Q: What is the target, and where does the binder sit?

A: It is a NUDIX domain-containing protein from Carnobacteriaceae, or possibly one domain of it. The binder, a nanobody, is modelled against helices, loops and strands near the target's C-terminus. Structures and outcomes here all come from prediction, and nothing is measured in a lab.

Q: Here are the sequences, each numbered sequentially, with no antibody numbering scheme.

Target: MNVILTNMCMIQDTYTKQVLVQNRVKTWTGLAFPGGHVEPFESMHDSVVREVKEETGLDISDVVLCGVKDYVDKKGNLQVVLCYKTSSFSGELVQNEQEGQVSWMNLEHLTLENTPRGFLDMLPLFLSKKTECHYTLNGEHILY

Starting nanobody: EVQLVESGGGLVQAGGSLRLSCVASGITLSTNSKAWYRQPPGNERDWVATIVDDVLLYADSVKGRFTVSRDNAKNTLYLQMNSLEPEDTATYYCWDSSFDIWGQGTLVTVSS

The first candidate changes the binder from T to N at position 31, in CDR1, and S to R at position 98, in CDR3. What happens?

A: The pair is predicted to stabilize the complex and becomes the working design, the baseline for comparison. S98 only grazed the target, whereas R98 lies against target G139 and E140 and forms a salt bridge with E140. N31 gives up the threonine's hydrogen bond to the target's H141 backbone, while binder N32 gains a bond to H141. The salt bridge is a plausible cause, but the substitutions are not separated here.

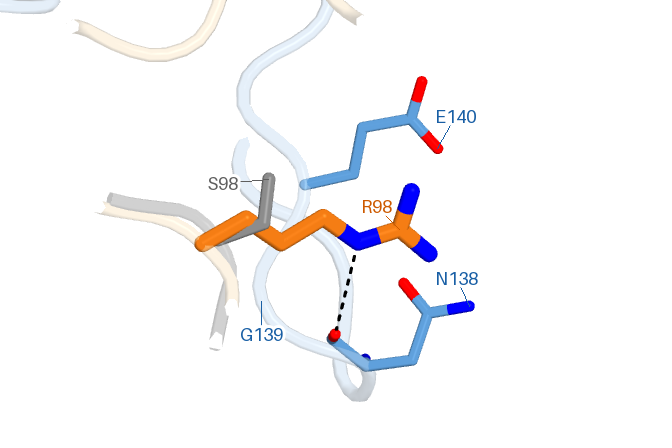
S to R at position 98 beside target N138, G139 and E140, with the old side chain gray, the new one orange and target residues blue. Here and below, any dashes link polar atoms that lie close in one sampled model; the description keeps to bonds found in a majority of the models.

Q: What about D to E at position 100, in CDR3?

A: It outperforms in silico and is kept. D100 hardly reached target R117, but E100 forms a salt bridge with it. The extra methylene probably brings the same charge within range.

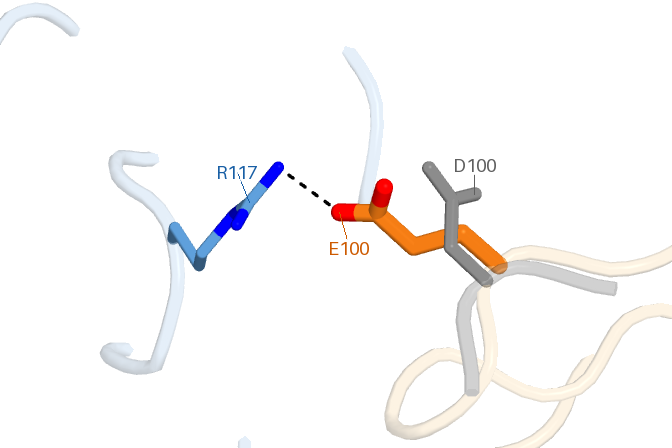
D to E at position 100, with target R117.

Q: And S to Y at position 33, in CDR1, with Y to R at position 58, in CDR2?

A: This candidate is computed to be unfavorable and is dropped. S33 hydrogen-bonded to target D121 through both backbone and side chain. Y33 trades those bonds for contact with target L120 and L123, the pose shifts, and binder N32 loses bonds to G139 and H141. Position 58 stays marginal to the interface, so the ring's bulk is the likelier cause.

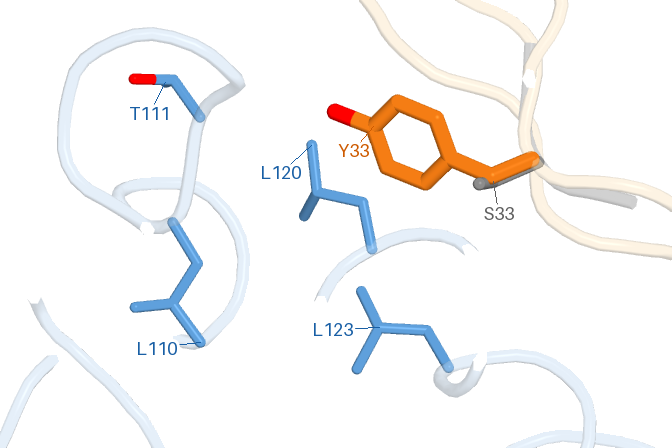
S to Y at position 33, with the old binder laid onto the new pose, near target L110, T111, L120 and L123.

Q: How does N to W at position 31 fare with L to I at position 57, in CDR2?

A: It underperforms badly in silico, so the working design stands. Position 31 still touches target L143, and position 57 still touches target E108. Elsewhere, binder D53 loses its salt bridge with K130, and R98 its bond to the N138 backbone. Either new shape might disturb the fit, and the contacts do not say which.

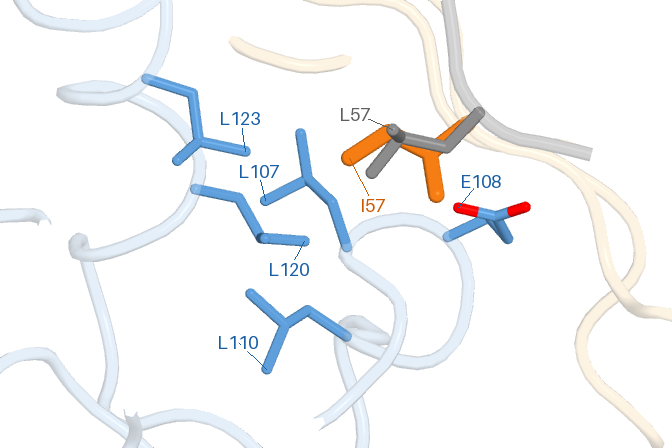
L to I at position 57, with target L107, E108, L110, L120 and L123.

Q: What does R to Y at position 98 do?

A: It is predicted to destabilize the complex, and R98 stays. Tyrosine covers target N138, G139 and E140, but lacks the arginine's hydrogen bonds to N138 and its salt bridge with E140. Binder N32 also loses a bond to H141. This patch seems to reward charge and hydrogen bonding over surface coverage.

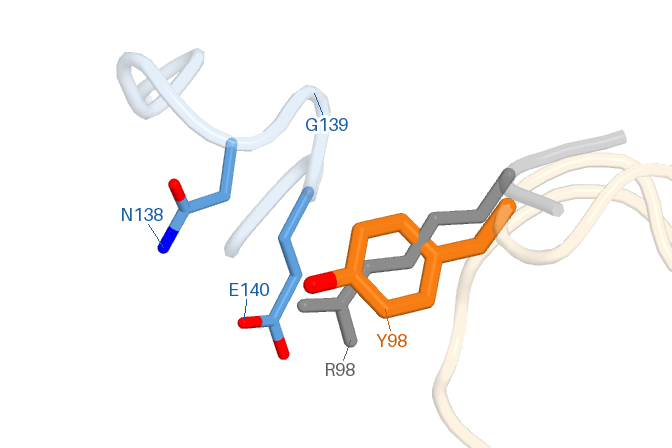
R to Y at position 98, with target N138, G139 and E140.

Q: And S to R at position 33?

A: That is computed to be strongly unfavorable and is discarded. R33 makes a salt bridge with target D121 in place of the serine's hydrogen bonds, but neighboring N32 loses its bonds to the target backbone at G139 and H141. As with tyrosine, a large side chain appears to unseat CDR1, even though the charge is complementary.

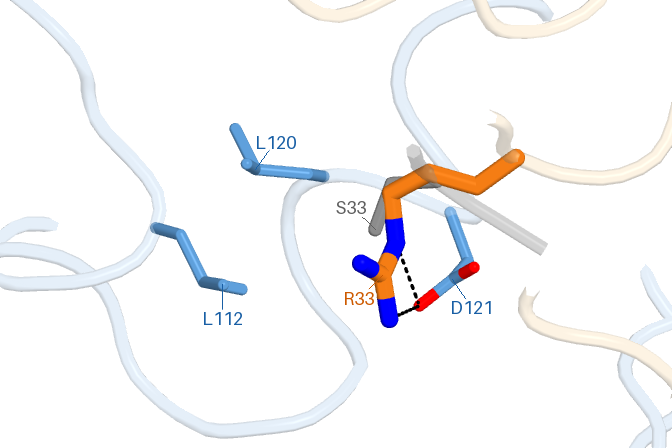
S to R at position 33, with target L112, L120 and D121.

Q: What comes of L to Y at position 56, in CDR2?

A: The candidate underperforms in silico and is set aside. Both residues only brush target E108, so the contacts do not explain the result.

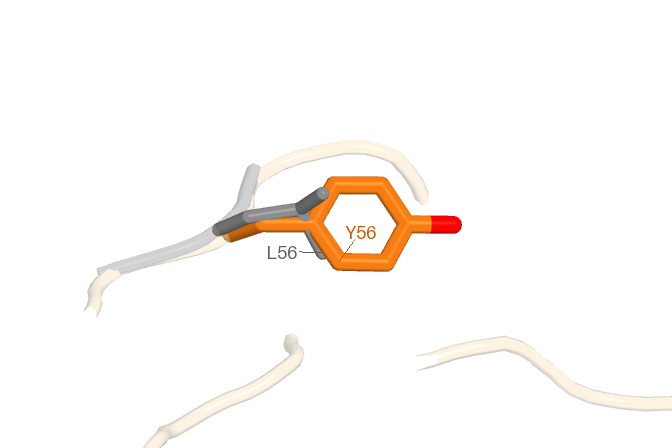
L to Y at position 56, with no target residue close enough to be drawn.

Q: How about N to T at position 32, in CDR1?

A: It is predicted to destabilize the complex severely, and N32 is retained. The asparagine hydrogen-bonds to the backbone of target G139 and H141 and rests against E140. With threonine, the nanobody cannot be placed reliably, so there are no new contacts to read. A shorter, branched side chain presumably cannot replace an amide that both donates and accepts hydrogen bonds along this strand.

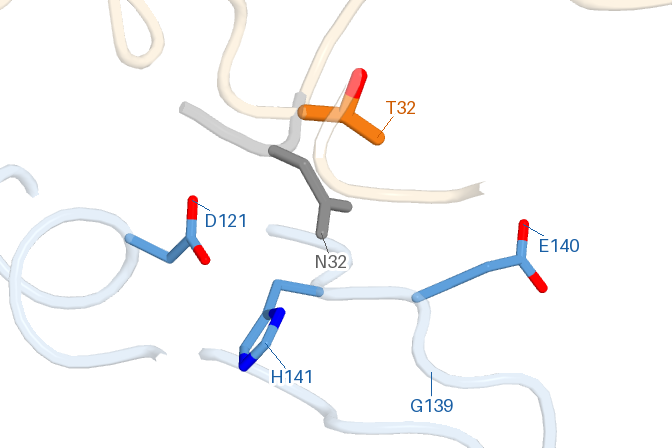
N to T at position 32, with target D121, G139, E140 and H141.

Q: What follows from T to L at position 50, in CDR2, with S to R at position 97, in CDR3?

A: Together they are computed to be highly unfavorable, and neither is kept. Both original residues made little contact. L50 now meets target L112 and L120, while R97 bridges to target D121 but presses against the like-charged R117. Binder N32 and R98 lose bonds to the target backbone. Repulsion or crowding could be responsible.

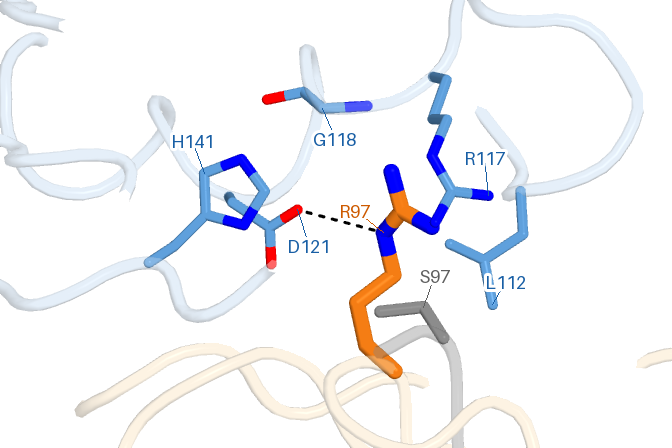
S to R at position 97, with target L112, R117, G118, D121 and H141.

Q: And S to D at position 97?

A: This substitution is predicted to stabilize the complex and joins the working design. Where serine was barely engaged, D97 touches target L112 and makes a salt bridge and a backbone hydrogen bond with R117. Binder E100 also settles against R117. Pairing with that arginine apparently outweighs having the target's negative D121 nearby.

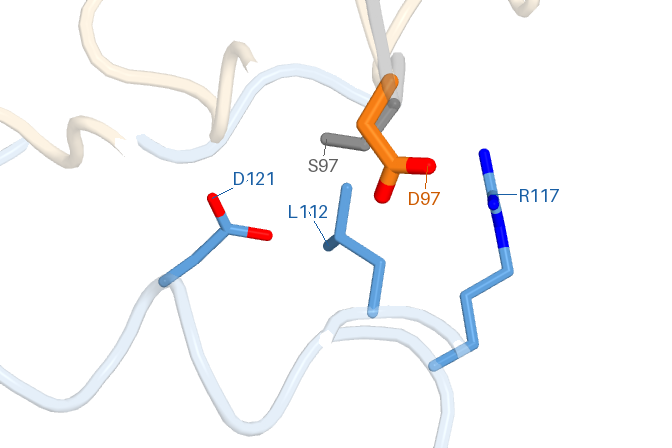
S to D at position 97, with target L112, R117 and D121.

Q: What about D to T at position 97?

A: It underperforms by a wide margin in silico, so D97 remains. Threonine keeps the contact with target L112 and removes the repulsion from D121, but loses both bonds to R117. That supports the carboxylate as the useful feature here.

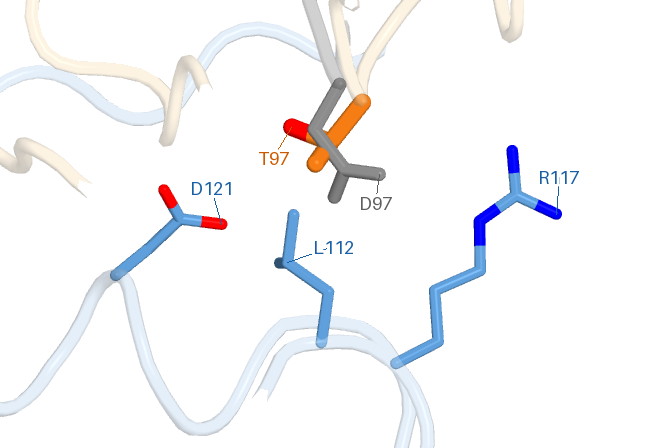
D to T at position 97, with target L112, R117 and D121.

Q: How do S to T at position 33 and D to L at position 53, in CDR2, turn out?

A: The pair is computed to be favorable, and both carry forward. T33 preserves the hydrogen bonds to target D121 and adds contact with L112 and L120, plausibly through its extra methyl group. L53 gives up the salt bridge with target K130 but nestles against P124, K130 and L143, a largely greasy surface that should suit leucine. Neither substitution can be credited alone.

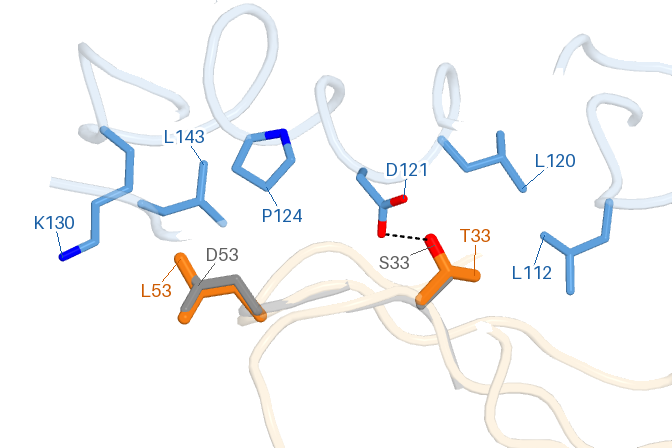
S to T at position 33 and D to L at position 53, with target L112, L120, D121, P124, K130 and L143.

Q: What is the effect of N to D at position 31?

A: It is computed to be about neutral, and the working design keeps N31. The asparagine only skimmed the target. D31 touches target L143 and hydrogen-bonds to its backbone, while binder R98 loses its bond to the N138 backbone. The gain and loss may cancel.

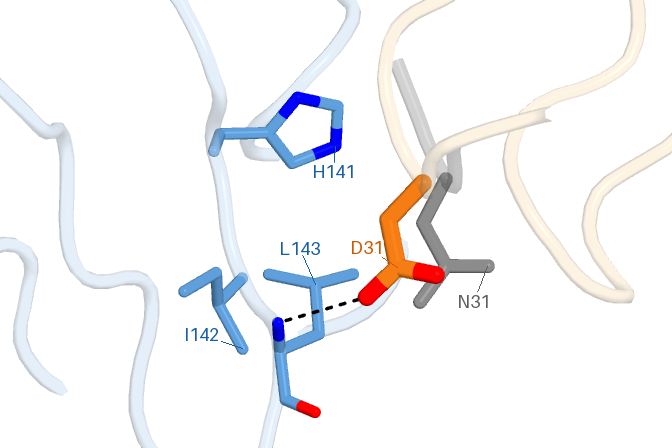
N to D at position 31, with target H141, I142 and L143.

Q: And D to Y at position 97 with R to N at position 98?

A: The combination is predicted to destabilize the complex greatly and is not adopted. Y97 spreads across target L112, R117, G118 and D121 and bonds to the G118 backbone, while N98 bonds to target H141. However, the salt bridges these positions made with R117 and E140 are gone, and binder N32 loses bonds too. Broader contact seems a poor substitute for matched charges.

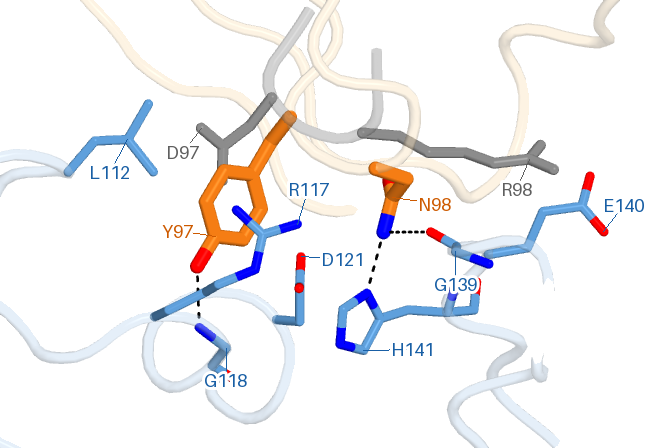
D to Y at position 97 and R to N at position 98, with target L112, R117, G118, D121, G139, E140 and H141.

Q: What happens with V to R at position 52 and L to A at position 57, both in CDR2?

A: This candidate falls far short in silico and is dropped. V52 sat against target L120, D121 and P124, and L57 against E108, but the variant has no dependable placement. Arginine may crowd the helix, or alanine may remove needed support.

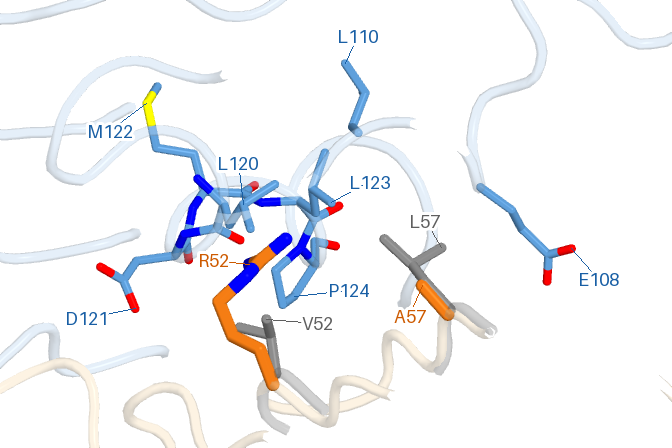
V to R at position 52 and L to A at position 57, laid onto the earlier design's pose, with target E108, L110, L120, D121, M122, L123 and P124.

Q: And V to F at position 52 with W to F at position 95, in CDR3?

A: These are computed to be very unfavorable and are not kept. Again the pose is too uncertain to yield contacts. W95 only grazed target L112, though it could support the nanobody's own structure. Both candidates that enlarge V52 fare badly, hinting at limited room, but each has a second substitution.

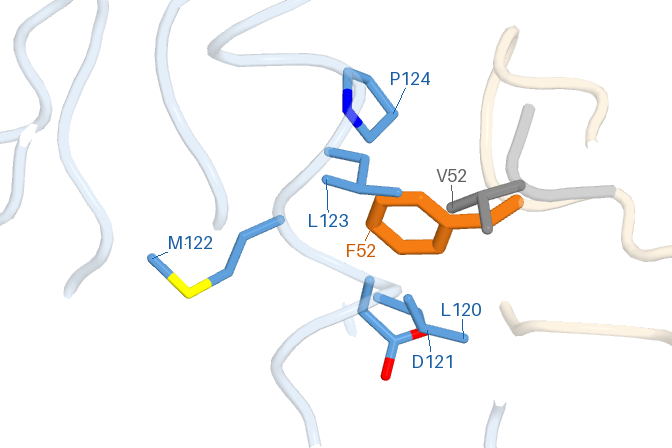
V to F at position 52, laid onto the earlier design's pose, with target L120, D121, M122, L123 and P124.

Q: Which design is best overall?

A: It is the working design carrying N31, T33, L53, D97, R98 and E100. It far outperforms the start in silico, and its interface is predicted with confidence.

Final nanobody: EVQLVESGGGLVQAGGSLRLSCVASGITLSNNTKAWYRQPPGNERDWVATIVLDVLLYADSVKGRFTVSRDNAKNTLYLQMNSLEPEDTATYYCWDDRFEIWGQGTLVTVSS

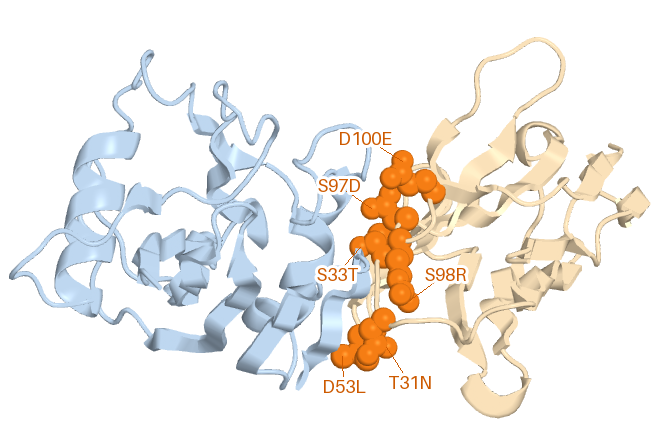
The whole final complex, with the target pale blue, the binder pale orange and side chains that differ from the start as orange spheres.

Q: What does this target want from a binder?

A: The predictions favor matched charges in CDR3: D97 and E100 against target R117, and R98 against target E140. In CDR1 they favor asparagine at 32, bonding to the target backbone at G139 and H141, and a small hydroxyl side chain at 33 for target D121.

In CDR2, the favored design sets aliphatic V52, L53 and V55 around target P124, with D54 bonding to S128. Framework residues Y37, W47, D60 and K63 meet target E113, T111, H109 and E108 respectively, though these binder positions are never varied.

The predictions argue against bulk at binder position 33, threonine at 32, tyrosine at 56, and losing the charge at 97 or 98. Less certainly, they disfavor large residues at 52. Added contacts tend not to pay when N32 loses its hold on the target strand.